Scientist: How does a minibinder cover exposed methionines and a tryptophan while satisfying the charged side chains around them? That is the problem posed by this helix-turn-helix protein from Paenibacillus.

The target is: MTISKREEWTRKLKRKAFKYKWAKLYIACEEINMIWKEPHVEEFREMWKAGLSIREIAEYFDRGTDEVMILAMDQAKQKLIKSRPGGVWGV

The starting binder, our first parent sequence, is: SSDEEAKKDLLILMIEFALLMLEEELEESGEFDENLPTYQELFSYLEEIIKATTLEEAFRIYEEFMDELEEEYPELAERFKEIFEPYVEVVKS

The predicted pose of the binder on its target:
């Protein structure tokens, strides 16, 4: 007997809930993921310097444009990037 | 100074990000047109702040931009401030 698509999704949901200390309900909120792997931050700086748009960078990392915008602000605050001629739209 | 130049860069980026957020919202509703008078007016602040020669001038331009954004797109301005207000505090510090 094959597992139904519904049972397959149920198993995935149980594994996800068990992974966390306490089960998390979906909360309709606009939280932004602030976590980046260090090599990806380095790669972001290269893409910014190369003139890729915020949208292109977000697509590359499969992240929200808001998440990339905040990374850019953090990197500019640390003086690791500067504003550039093409701005957020790139060249 | 290097510190003031970095703070001006933050202000420029914040205007750019607000404009990108507006573009995305208007594109989602099918209303985006780069020739919209309200968009053109907001975009003109970016041209002004790039030319600013002092941090004080740049911050005044940013404040005028935010006043216009709040008037024309108040819900977007609120979302923008929720995300970027901590960086305004960095500029002021």
């Amino acid at each position: 007997m094959t597992i139904s698509k519904r049972e397959e999704w149920t198993r995935k949901l149980k594994r996800k809930a068990f992974k966390y200390k306490w089960a998390k309900l979906y909360i309709a909120c606009e939280e932004i993921n602030m976590i980046w792997k260090e090599p990806h931050v380095e790669e972001f700086r290269e893409m910014w310097k190369a003139g890729l748009s915020i949208r292109e960078i977000a697509e590359y990392f499969d992240r929200g444009t808001d998440e990339v915008m905040i990374l850019a602000m953090d990197q500019a605050k640390q003086k690791l990037i500067k504003s550039r001629p093409g701005g957020v739209w790139g060249v | 100074s290097s510190d003031e130049e970095a703070k001006k860069d933050l202000l420029i980026l914040m205007i750019e990000f607000a404009l990108l957020m507006l573009e995305e919202e208007l594109e989602e509703s099918g209303e985006f047109d780069e020739n919209l008078p309200t968009y053109q007016e907001l975009f003109s602040y970016l041209e002004e702040i790039i030319k600013a020669t002092t941090l004080e001038e740049a911050f005044r331009i940013y404040e005028e931009f935010m006043d216009e954004l709040e008037e024309e797109y108040p819900e977007l301005a609120e979302r923008f401030k929720e995300i970027f207000e901590p960086y305004v505090e960095v500029v002021k510090s």

Colleague: Its first helix runs along the site, supported by the second and fourth. All structures and outcomes here are computed, not measured.

Scientist: Take Y87F with V90L. In the binder's fourth helix, Tyr87 touches target Met73 and Lys77, and Val90 touches Lys77.

Colleague: Predicted binding is reduced. Leu90 still reaches Lys77, but Phe87 keeps only Met73. The missing hydroxyl may matter beside that charged residue.

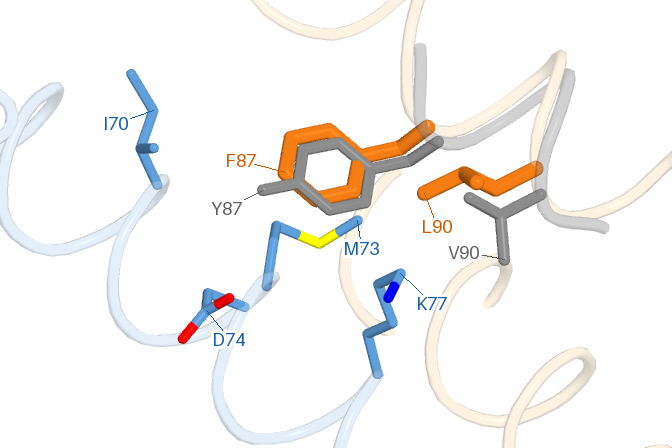
Y87F and V90L near target Met73 and Lys77, with old side chains gray, new ones orange and target residues blue. In every panel, a dashed line is a polar contact in that particular model; only those that persist from model to model count as bonds in the text.

Scientist: What about E16R and F17Y, in the first helix? Glu16 hydrogen-bonds to target Val88's backbone, while Phe17 lies against Ile54, Met69, Ala72, Met73 and Val88.

Colleague: This mutant is expected to be a much weaker binder, with no reliable placement. Reversing a charge or burying a hydroxyl could each be responsible.

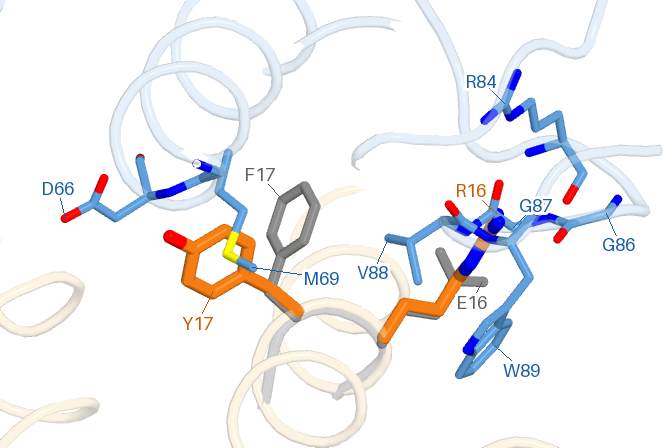
E16R and F17Y overlaid on the parent pose, near target Met69 and Val88.

Scientist: And D9N, L10Q and E24S? Asp9 hydrogen-bonds to target Ser83, Leu10 touches Met73, Ala76 and Lys77, and Glu24 engages Arg55 and Thr65.

Colleague: They are computed to be strongly unfavorable. Asn9 and Gln10 keep those partners, but Ser24 only hydrogen-bonds to Arg55. Losing the salt bridge plausibly contributes.

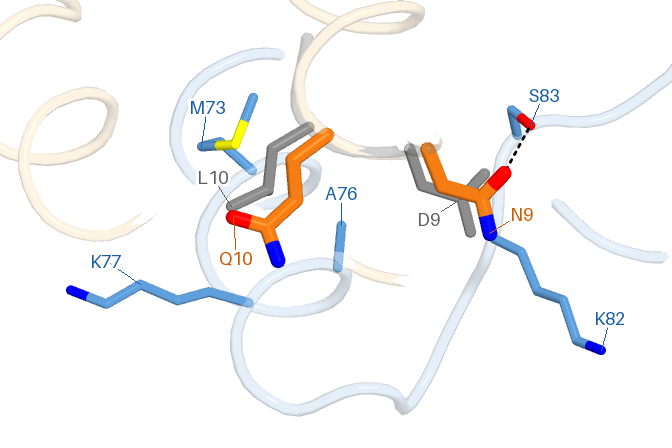
D9N and L10Q beside target Met73, Lys77 and Ser83.

Scientist: Suppose we combine M14Y and Y87M. Both original residues contact target Met73, and Tyr87 also meets Lys77.

Colleague: That gives a far poorer predicted binder. Both still touch Met73, but position 87 again loses Lys77, suggesting it needs a broad ring with a polar group.

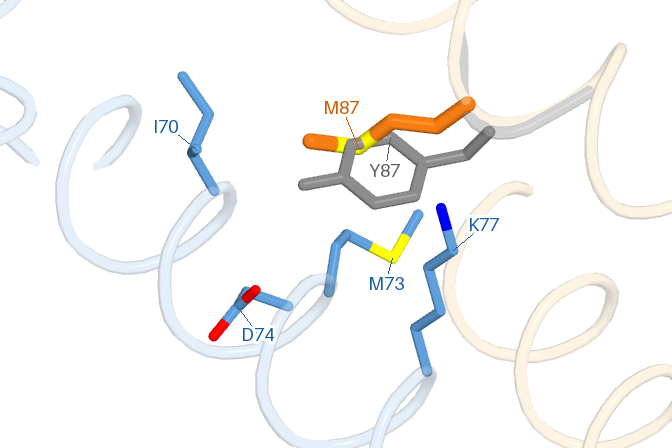
Y87M near target Met73 and Lys77.

Scientist: How do D9T and L10V fare? Asp9 sits against target Lys82 and Ser83, and Leu10 spans Met73 to Lys77.

Colleague: They are predicted to diminish binding. Thr9 loses the Ser83 hydrogen bond and Val10 leaves Met73. Short, beta-branched side chains may lack reach, and they suit helices less.

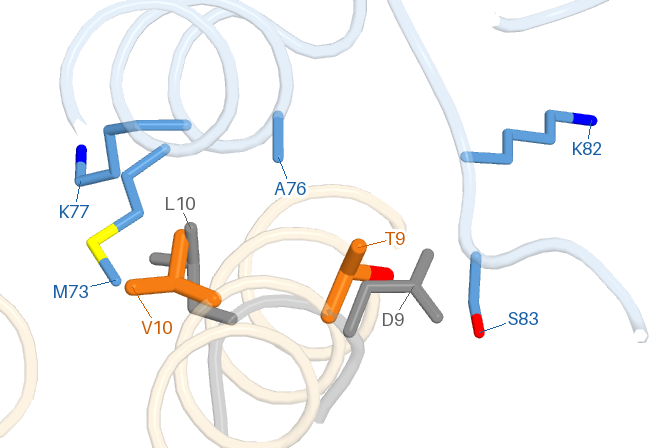
D9T and L10V beside target Met73, Lys82 and Ser83.

Scientist: Consider L13F, E23A and I83R. Leu13 touches target Trp48 and Met73, Glu23 bonds to Arg55 and Trp89, and Ile83 meets Ile32 and Ile70.

Colleague: Predicted binding falls sharply. Phe13 gains neighbors, but Ala23 loses its partners and Arg83 only grazes the target. Those losses may outweigh the gain, or the ring may crowd the site.

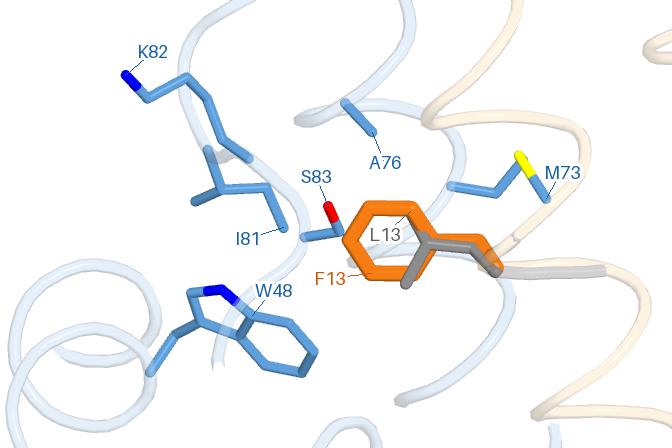
L13F among target Trp48, Met73 and Ile81, with the parent overlaid.

Scientist: What of E16I, L19V and E24Q? Glu16 and Leu19 line the target's Gly87–Trp89 loop, and Glu24 pairs with Arg55.

Colleague: The combination is computed to be highly unfavorable, and its position is uncertain. Isoleucine cannot make the side-chain hydrogen bond, and glutamine cannot form a salt bridge, so either could contribute.

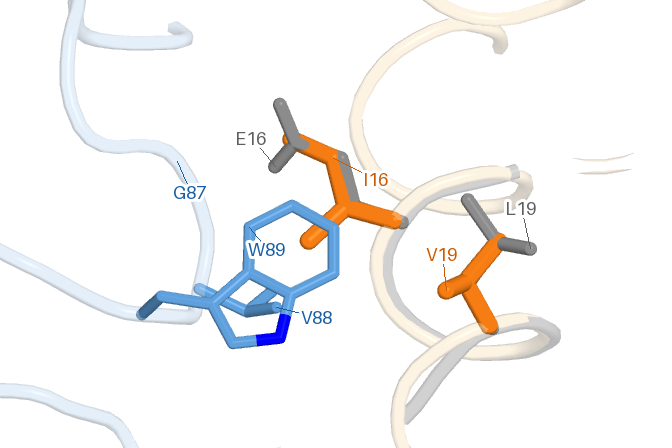
E16I and L19V overlaid on the parent pose, near target Val88 and Trp89.

Scientist: Then L13G with E16W? Leu13 covers target Trp48 and Met73, and Glu16 holds Val88's backbone.

Colleague: A much weaker binder is expected, with no convincing complex. Glycine probably leaves a cavity and loosens the helix, while tryptophan may crowd the loop.

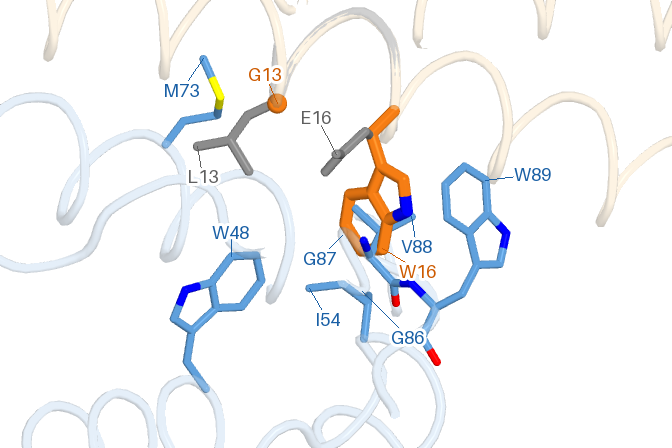
L13G and E16W overlaid on the parent pose, near target Trp48 and Val88.

Scientist: How about S2R, M14I and E27H? Ser2 brushes target Lys79, Met14 touches Met73, and Glu27 pairs with Arg55.

Colleague: Predicted binding is greatly reduced. Ile14 retains Met73, but neither Arg2 nor His27 holds a contact. Making the binder more positive near basic target residues is a likely cost.

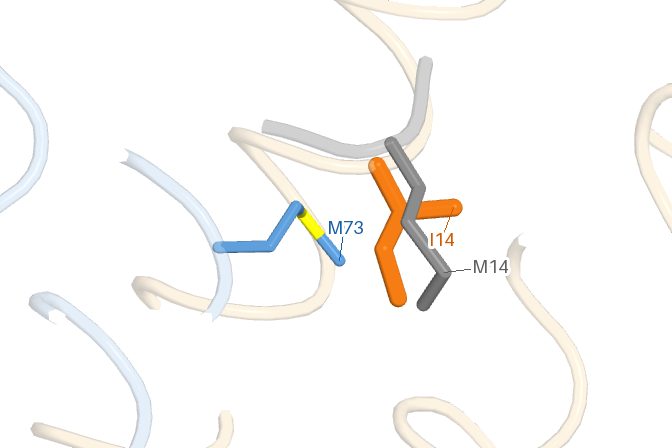
M14I against target Met73.

Scientist: And I12V with E16L? Ile12 rests on target Ser83, and Glu16 on the Val88 loop.

Colleague: This is a far poorer predicted binder, without a dependable pose. Leucine has roughly glutamate's size, so the lost carboxylate is a suspect, though Val12 may contribute.

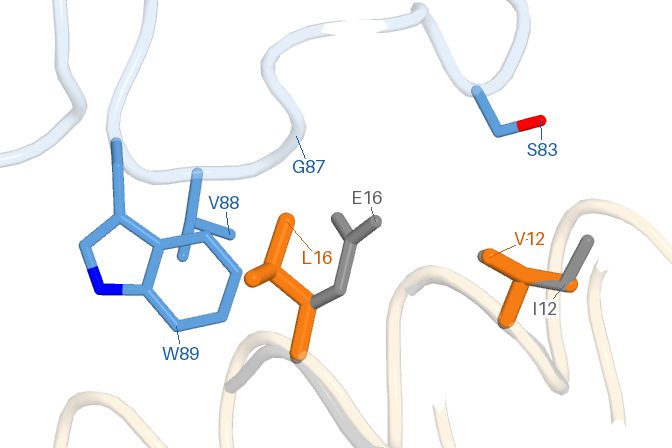
I12V and E16L overlaid on the parent pose, near target Ser83 and Val88.

Scientist: Take F17Y, L19I and F84W. Phe17 and Phe84 both touch target Met69 and Met73, and Leu19 touches Trp89.

Colleague: They are predicted to diminish binding severely, leaving the arrangement unresolved. The enlarged aromatics may not fit around those methionines.

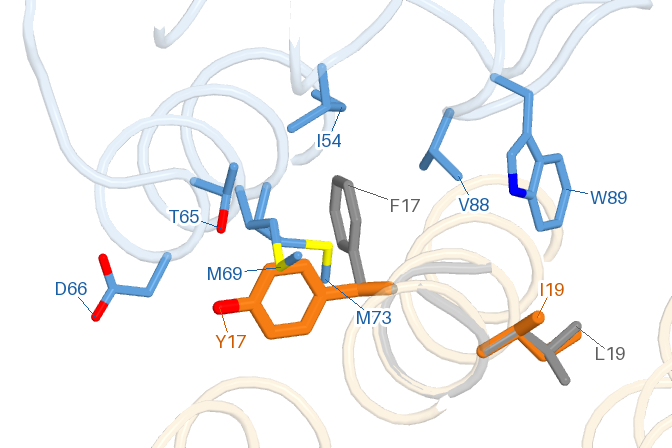
F17Y and L19I overlaid on the parent pose, near target Met69, Met73 and Trp89.

Scientist: What about S2D and M21Q? Ser2 skims target Lys79, and Met21 lies against Met69.

Colleague: Predicted binding is improved, and this becomes the parent sequence. Gln21 hydrogen-bonds to Thr65 and touches Asp66, so an amide seems suited to this polar edge. Phe17 gains Asp66 and Ile70 but leaves Ile54. Asp2 still only skims Lys79, though its charge could help.

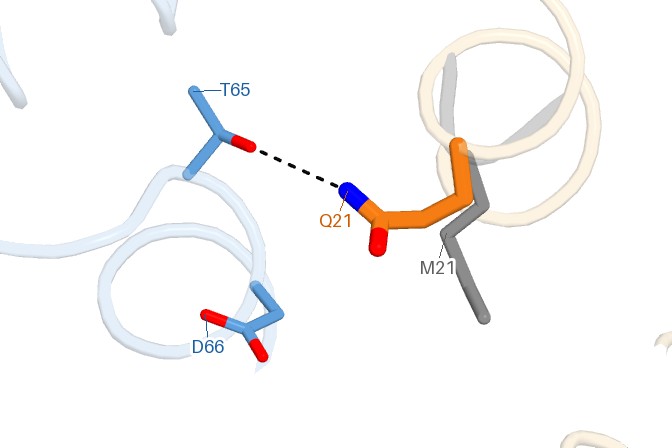
M21Q beside target Thr65 and Asp66, with the previous parent overlaid.

Scientist: Consider E23D, E24A and E71A. Glu23 bonds to target Arg55 and Trp89, Glu24 to Thr65, and Glu71 has no lasting contact.

Colleague: These replacements are computed to be very unfavorable. The binder shifts, and Asp23 and Ala24 merely graze Arg55. Glutamate's reach may matter as well as its charge.

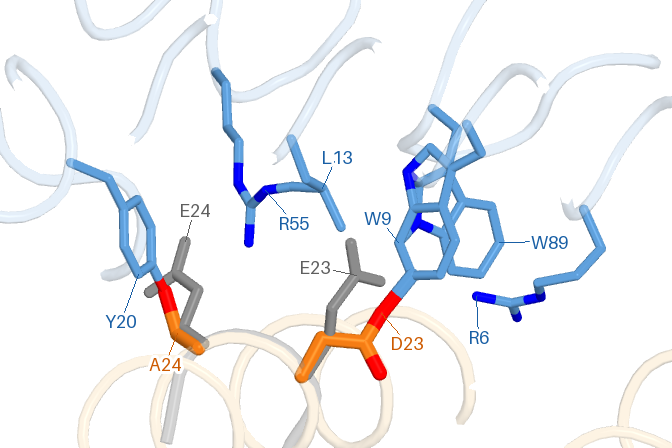
E23D and E24A with target Arg55, Trp89, Trp9 and Tyr20, with the parent overlaid.

Scientist: And L19R with E72Q? Leu19 meets target Trp89, while Glu72 lies outside the interface.

Colleague: The mutant is expected to be a far weaker binder. Arg19 still touches Trp89, but binder Glu23 loses its hydrogen bond there. Perhaps arginine distracts that neighboring acid.

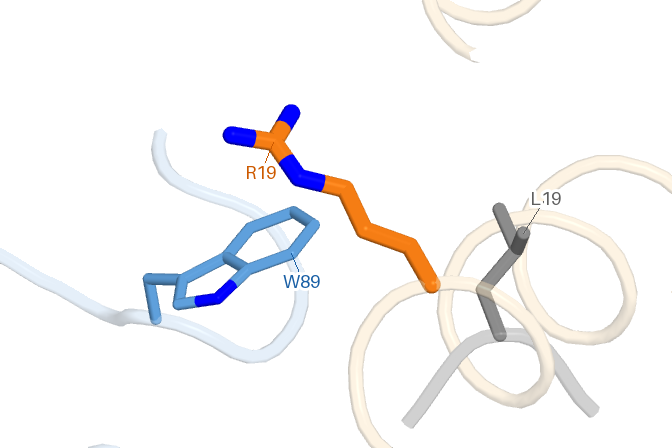
L19R against target Trp89.

Scientist: How do Y39W, K81A and Y87W fare? Second-helix Tyr39 grazes target Trp89, Lys81 has no stable partner, and Tyr87 touches Met73 and Lys77.

Colleague: They are predicted to boost binding, giving a new parent sequence. Trp39 settles against Trp89, Trp87 adds Asp74 to its contacts, and Ala81 stays clear. Binder Leu13 also gains Met69. Broader rings probably cover the flanks better, though no replacement is isolated.

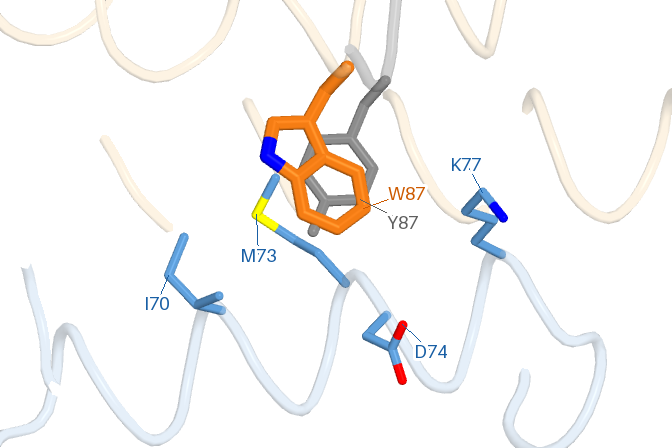
Y87W beside target Met73, Asp74 and Lys77.

Scientist: What of L13D and E16A? Leu13 now touches target Trp48, Met69 and Met73, and Glu16 still bonds to Val88.

Colleague: Predicted binding drops steeply, and no trustworthy pose emerges. Burying an acid among nonpolar residues is probably costly, as is removing the hydrogen bond.

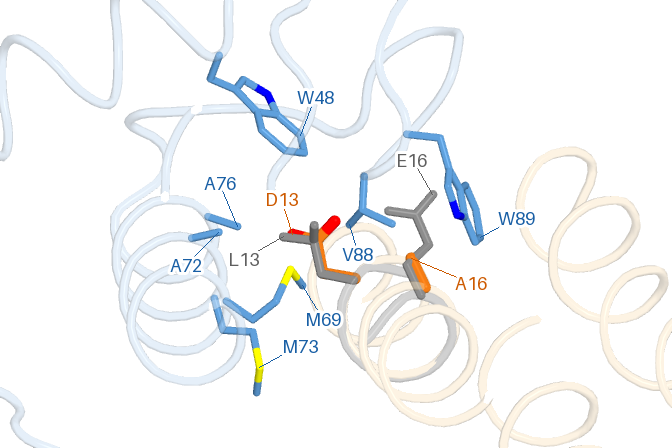
L13D and E16A overlaid on the parent pose, near target Trp48, Met73 and Val88.

Scientist: And I12V with E24Y? Ile12 contacts target Ser83, and Glu24 bonds to Arg55 and Thr65.

Colleague: That is a much poorer predicted binder. Val12 only brushes Ser83, and Tyr24 only brushes Arg55. A ring apparently cannot stand in for the carboxylate.

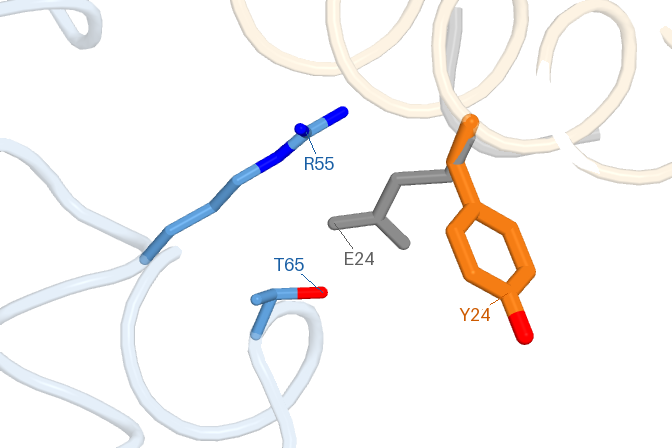
E24Y near target Arg55 and Thr65.

Scientist: Which design comes out best?

Colleague: The one carrying S2D, M21Q, Y39W, K81A and Y87W. It is a far better predicted binder than the start, with a confidently modelled interface in which Asp2 now pairs with target Lys79.

Its sequence is: SDDEEAKKDLLILMIEFALLQLEEELEESGEFDENLPTWQELFSYLEEIIKATTLEEAFRIYEEFMDELEEEYPELAERFAEIFEPWVEVVKS

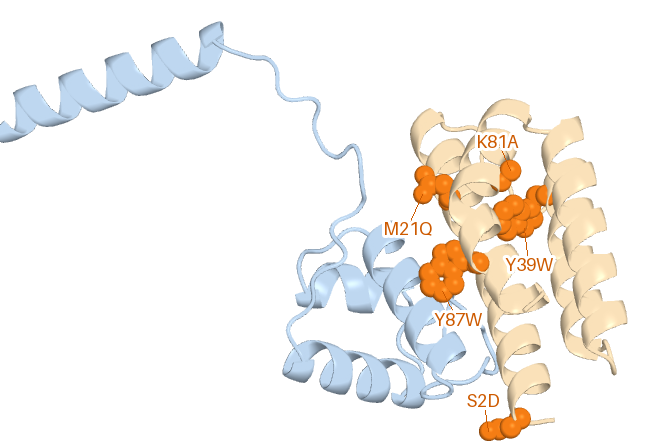
The final complex, with the target pale blue, the binder pale orange and the changed side chains as orange spheres.

Scientist: So what does this target want?

Colleague: Because the replacements come in groups, individual preferences are inferences. The predictions favor a nonpolar center, with binder Leu13 and Phe17 over target Met69 and Met73. On the flanks, they favor tryptophan at binder position 39 against Trp89, alongside Leu19, and at 87 against Met73, Asp74 and Lys77.

Around that center, they favor binder Asp9 for target Ser83, Glu16 for Val88's backbone, glutamates at 23, 24 and 27 for Arg55, and acids near Lys79. Glutamine suits position 21, near the polar Thr65 and Asp66. Avoid putting charge or hydroxyls in the center, shortening or neutralizing those acids, and adding positive charge along the first helix.